# Substitutions in a minibinder against a bacterial PTS EIIA domain

The target, a bacterial PTS EIIA type-2 domain-containing protein: MKIIDYLKEERIVLSLKSHTKIEAIKELATLLKDAEEITNFDVFLQDVYERENLGSTGIGNGVAIPHARSEAVKDFVIAFGRSVEGVDFNSLDGQPVKLIFLMGTHREKKLNSYLEILAHLTRLLKQQFFREALLKAPTPSAIIEEFKKIEG

The starting 93-residue minibinder: SKKARSRRIARKFLRQLKRINKHFLRKIKRIAKNPKGLSKKEVKKKIKWAKRHGIVVLKEWEVMNIGKLNKKDAKIVRKQIKKYMKEIRKAVN

Folding the sequences together gives this model.
């Protein structure tokens, strides 16, 4: 499964205004508020916070992947946010996070597919040239094009 | 040094993994005590889900983070993850 099949321009924000992890997650989640895949926004947001509290999803190199498996999510959703100044996610390498991917999926469905998407996204974001391209992209369309290029 | 950085990260990982394991073991024990008086069937269902959820969280954590460690430290951390998964599976059995 490809990220490009799920990532929509209206679910991309290139200049997050928030300065804290909690605010940034909420600001990014708001892009999904009216998604048909979300049946209860407040429950979804709370599930994301609960997962983050178990252990930071800041994976290093300026990247975080806050996420939840939730009863309030019918099918996989993803949003992307970029922070110019960076947000403290308590990442393992001590770097502030500038690239944030918020993911949600159904609580019980398609577990293997979800782990595969997470693994795939993590592998893409390990590549420095791809992270740099996402940091420099001038528009949501350019973000989409970068995913099209790397996912073939 | 890169070995020192990997080991420092591995120690942080082990602390995080310990907190995750403790969280789920506590949650499973609380469900098993059944303070709300749910049916036996409902209690078993909630325990099964909490166990599966804990195992998935540990798998997600591994997928996202294990690549930050050298081979030696990764082996140590994977062994601990497997141990915690076993503990979660066996909880309140």

The target site combined a largely nonpolar helical face (L111, Y114, L115, L118, A119), a polar cluster (R51, H67, R69), and loops carrying I59 and L92. Binder helix 2 lay across the face and the cluster, while helix 1 rested on target L54 and L92.

All structures and binding changes were computed, not measured in the lab. Each step was compared with the best design so far, called the reference. Substitutions always refer to the binder.

## 1. V56→D/M64→N

Predicted affinity fell with V56→D/M64→N. Binder D56 stayed against target L111 and formed a salt bridge with target R69. However, where methionine had packed against target I59, H67 and L118, the shorter, polar asparagine only grazed L118. Lost nonpolar packing may have outweighed the new charge pair.

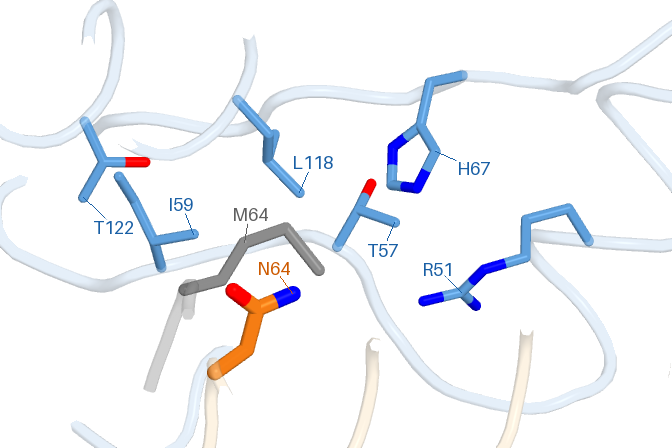
M64→N near target I59, H67 and L118, with the old side chain gray, the new one orange and target residues blue. These views use one predicted model apiece and draw its polar contacts as dashes; a bond that most other predictions lack is treated as absent in the text.

## 2. N65→H

N65→H left predicted binding essentially unchanged and was not kept. Asparagine had skimmed target I59 and L92, and histidine settled against I59. That extra packing apparently mattered little.

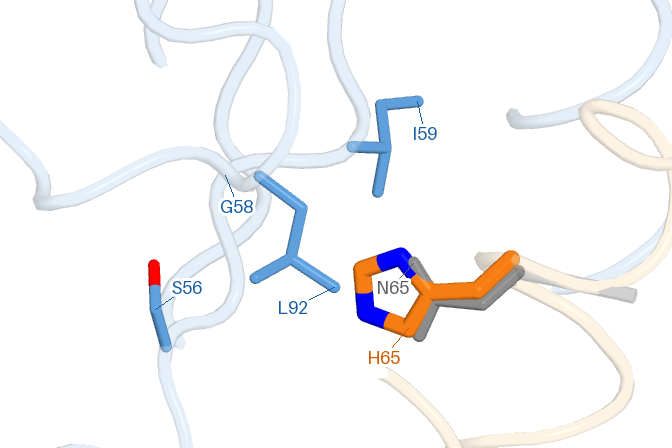
N65→H near target I59 and L92.

## 3. K59→L/E60→R

The calculation strongly disfavored K59→L/E60→R. Binder K59 had rested on target L115, while binder E60 had formed a salt bridge with target R51 and a hydrogen bond with target H67. The variant could not be placed reliably, so its contacts were unknown. Repulsion between the new arginine and target R51 was plausible, but neither substitution was tested alone.

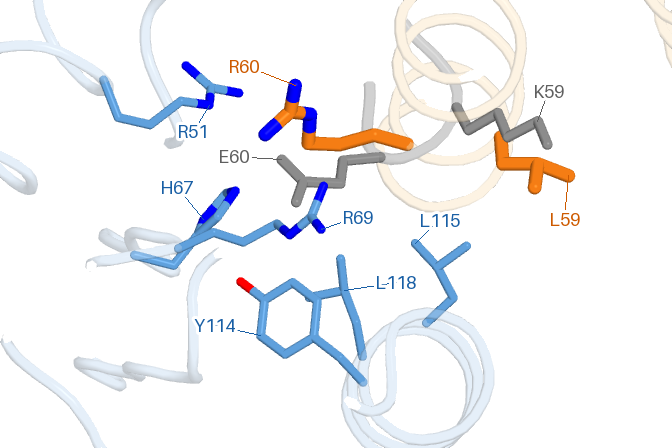
K59→L/E60→R near target R51, H67 and L115.

## 4. K68→L

Predicted affinity rose with K68→L, and this design became the reference. On helix 2, lysine had touched target I59 and hydrogen-bonded to its backbone, whereas leucine lay against target G60. On helix 1, binder R5 gained a salt bridge to target D93, which binder I9 now touched too. The benefit may have come partly from a small resettling of the binder.

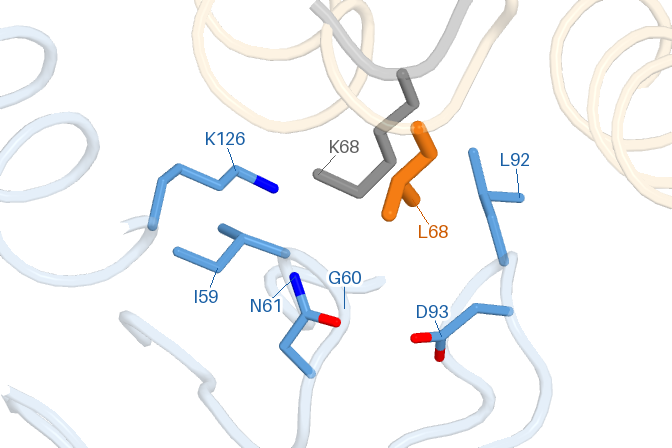
K68→L near target I59, G60 and D93.

## 5. W49→E

W49→E made little difference to predicted affinity and was not carried forward. Tryptophan had leaned on target R107, while glutamate found no stable partner despite that residue's positive charge. This part of helix 2 seemed to contribute little.

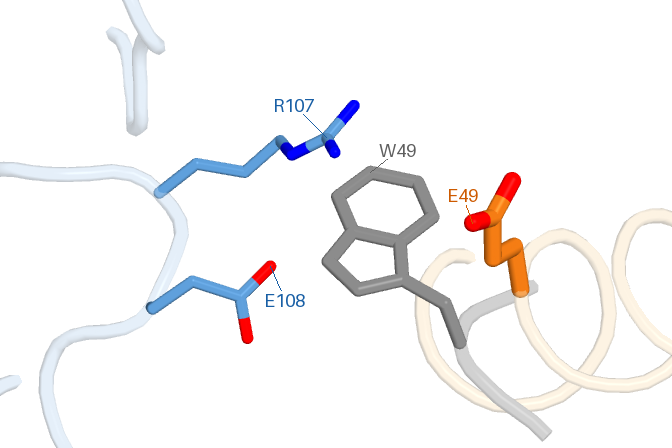
W49→E beside target R107 and E108.

## 6. E60→H/L68→F

E60→H/L68→F was predicted to weaken binding greatly. Histidine still packed against target Y114 and L118, but lacked glutamate's salt bridge to target R51 and hydrogen bonds to target H67 and Y114. Phenylalanine touched target I59 and L92 in place of G60. The lost polar network was the likelier cause, although the pairing left that uncertain.

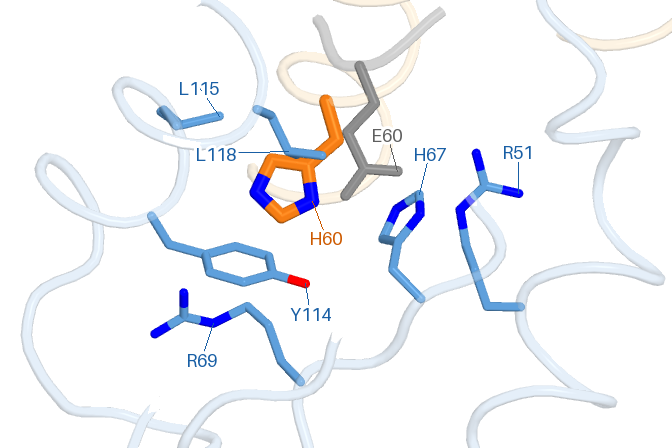
E60→H among target R51, H67, R69 and Y114.

## 7. M64→F

The calculation was indifferent to M64→F, so methionine stayed. The ring preserved contacts with target T57, I59 and L118 and added I65 and H67, while its backbone hydrogen-bonded to target K126. Binder K59 and V63 lost their contacts with target L115 and L118, respectively, perhaps cancelling those gains.

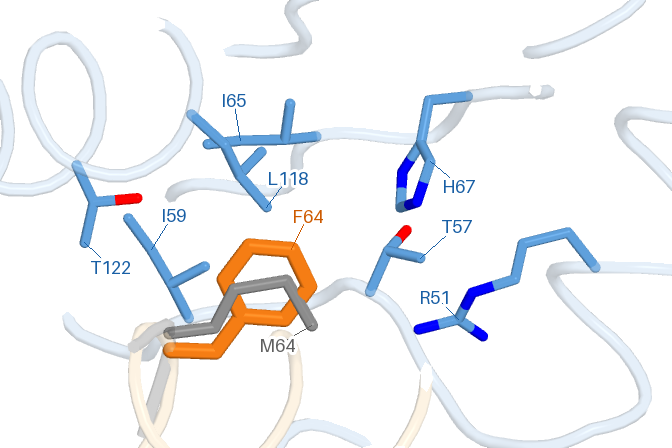
M64→F among target T57, I59, I65, H67 and L118.

## 8. V57→Y

With V57→Y, predicted affinity fell. Tyrosine retained valine's contact with target R51 and reached L54, while binder H53 and E60 gained polar contacts with target R69. These additions did not explain the decline.

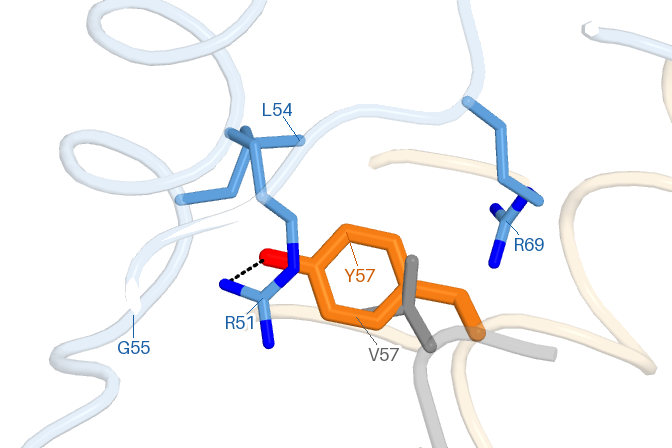
V57→Y near target R51, L54 and R69.

## 9. Q16→H/M64→V

Q16→H/M64→V was disfavored by the calculation. Position 16, on helix 1, only brushed the target with either side chain. Valine at 64 kept target I59 and L118 but exchanged T57 for I65. A short, branched residue may have filled this space less well, though its effect was not isolated.

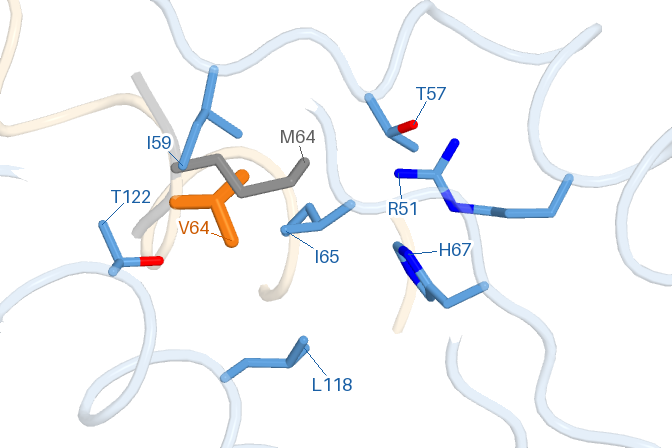
M64→V among target T57, I59, I65 and L118.

## 10. I9→L/H23→Y

The helix 1 pair I9→L/H23→Y was predicted to weaken binding. Leucine kept target L92 but lost D93, and tyrosine sat on target L54 as histidine had. Binder W61 also lost contact with target S56 and L92, suggesting a poorer fit against the loops.

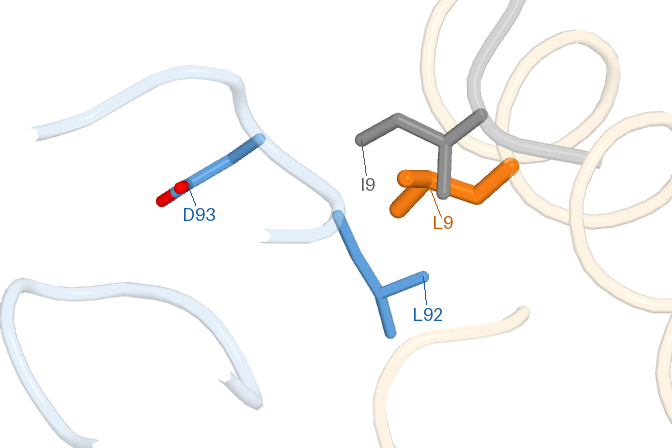
I9→L beside target L92 and D93.

## 11. M64→E

M64→E lowered predicted affinity. Glutamate formed a salt bridge with target R51, but lay among nonpolar target I59, I65 and L118, much where methionine had been. Stripping water from a charged group is costly, and the bridge probably did not repay that cost.

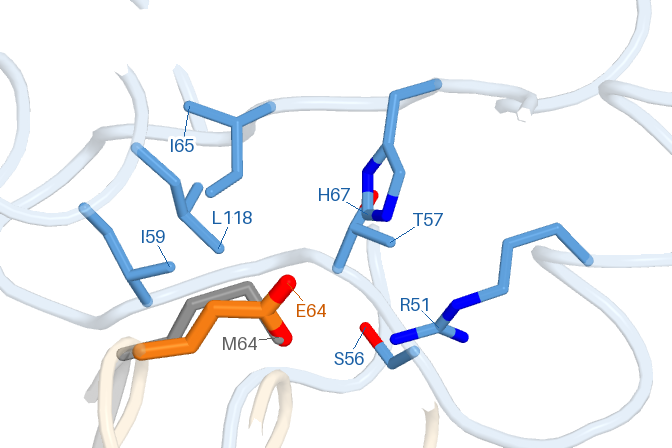
M64→E among target R51, I59, I65 and L118.

## 12. M64→R

Predicted affinity fell sharply with M64→R. Arginine retained methionine's contacts with target T57, I59 and L118, but brought a positive charge close to target R51. Repulsion, added to the cost of burying a charge, could explain why it fared worse than glutamate.

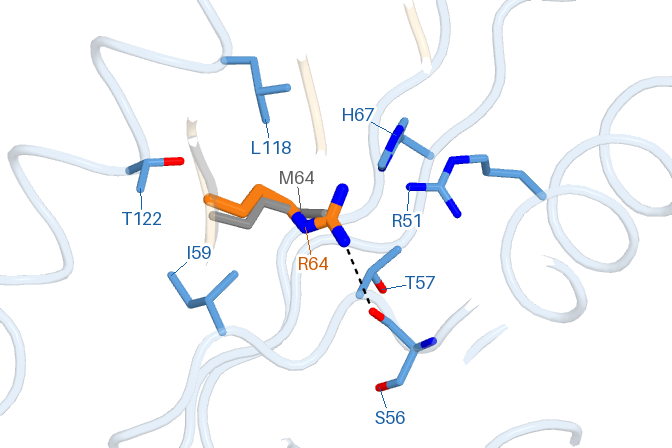
M64→R among target R51, T57, I59 and L118.

## 13. E60→Y

E60→Y was strongly disfavored by the calculation. Tyrosine packed against target H67, Y114, L115 and L118, but the salt bridge to target R51 and glutamate's hydrogen bonds disappeared. This single substitution supported the reading of steps 3 and 6: packing alone seemed unable to replace a well-placed carboxylate.

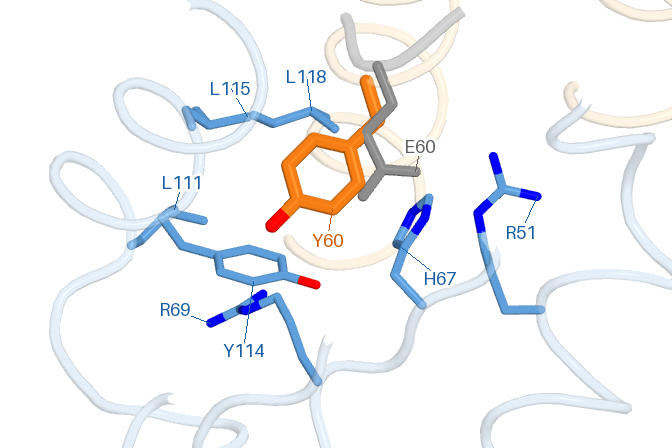
E60→Y among target R51, H67, Y114 and L118.

## 14. I9→A/F13→Y

I9→A/F13→Y reduced predicted affinity. Isoleucine had covered target L92 and D93, whereas alanine scarcely reached L92. Tyrosine preserved phenylalanine's contact with target L92, but binder W61 lost its loop contacts. As in step 10, looser loop packing was plausible, without either substitution being singled out.

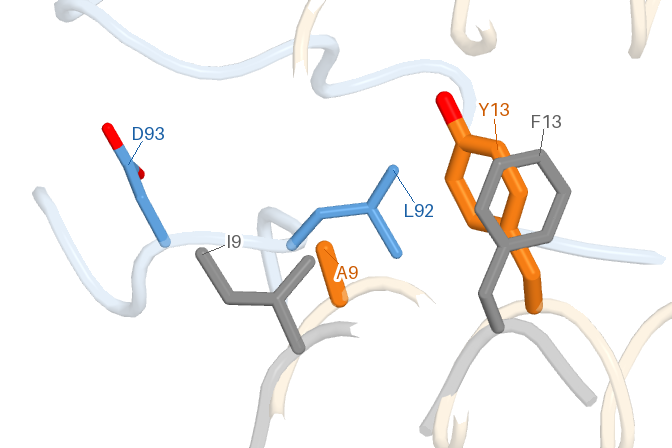
I9→A/F13→Y beside target L92 and D93.

## 15. V57→A

V57→A was predicted to weaken binding. Alanine gave up valine's packing against target R51 and only grazed R69, although binder E60 gained a salt bridge to the latter. Together with step 8, this suggested that a medium-sized side chain fitted position 57 best.

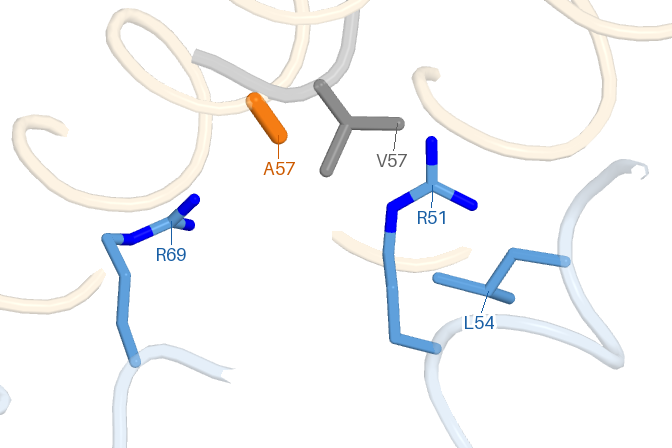
V57→A near target R51, L54 and R69.

## 16. V63→A

Predicted affinity dropped steeply with V63→A. Valine had nestled against target L118 and A119, while alanine made only slight contact with target T122. Removing two methyl groups probably left a gap over the target's nonpolar helical face.

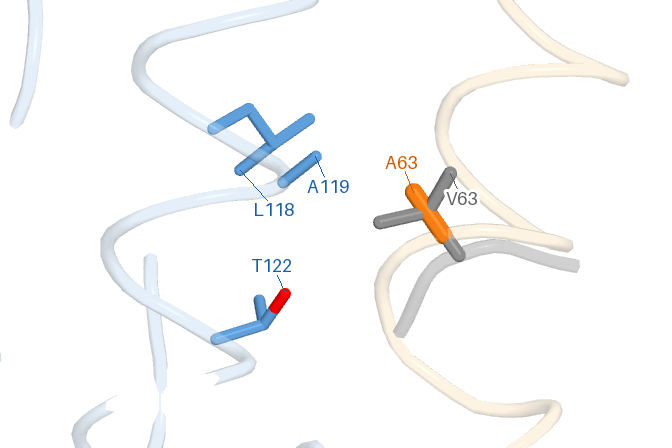
V63→A near target L118, A119 and T122.

## 17. W61→E/V63→I

The calculation favored W61→E/V63→I, which became the reference. Glutamate traded tryptophan's contacts with target G55, S56 and L92 for a salt bridge with target R51. Isoleucine kept target L118 and A119 and extended to L115. Binder Q16 also gained a hydrogen bond to the backbone of target S56, and binder H53 one to target R69. Charge pairing, fuller packing or both could have produced the gain.

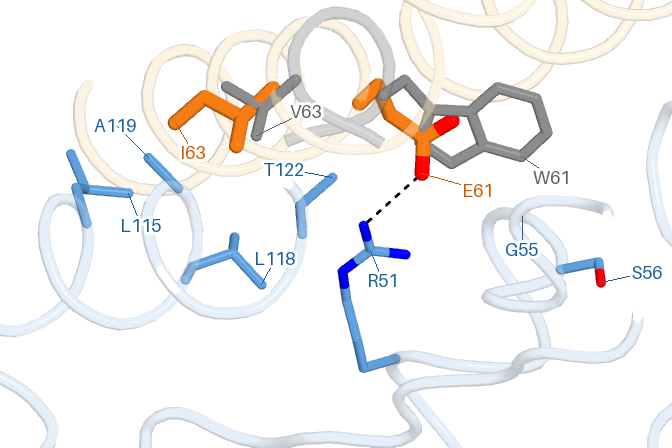
W61→E/V63→I near target R51, S56, L115, L118 and A119.

## The final design

The best design carried W61→E/V63→I/K68→L. It had a confidently modelled interface and was predicted to bind far better than the start.

Its sequence: SKKARSRRIARKFLRQLKRINKHFLRKIKRIAKNPKGLSKKEVKKKIKWAKRHGIVVLKEEEIMNIGLLNKKDAKIVRKQIKKYMKEIRKAVN

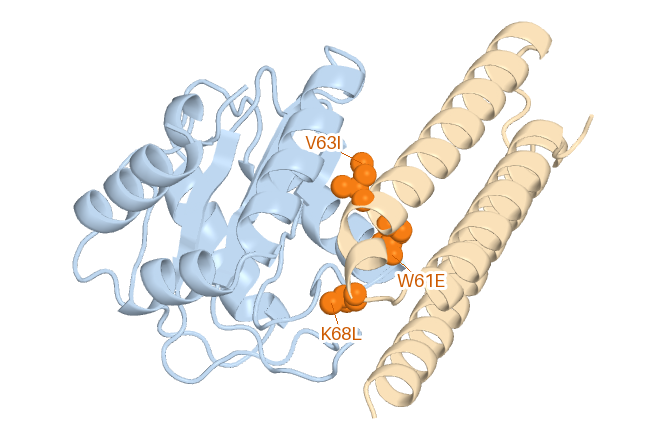
The final complex, with the target pale blue, the binder pale orange and side chains that differ from the start as orange spheres.

## What this target wants from a binder

The predictions favored an interface carried by binder positions 60, 63 and 64 on helix 2. Position 60 did best as glutamate, engaging target R51, H67 and Y114. Position 63 suited valine or isoleucine against target L118 and A119, and position 64 a large nonpolar residue, methionine or phenylalanine, between target I59 and L118.

Around this core, the calculation preferred binder V57 and L68, as well as E61 when paired with I63. Keeping binder I9 against target L92 and D93 also appeared useful, though that evidence came only from paired substitutions.

The predictions argued against replacing the carboxylate at 60, shrinking 63, placing either charge at 64, or making 57 much larger or smaller. A new salt bridge was not enough to raise predicted affinity when it came at the expense of the nonpolar core.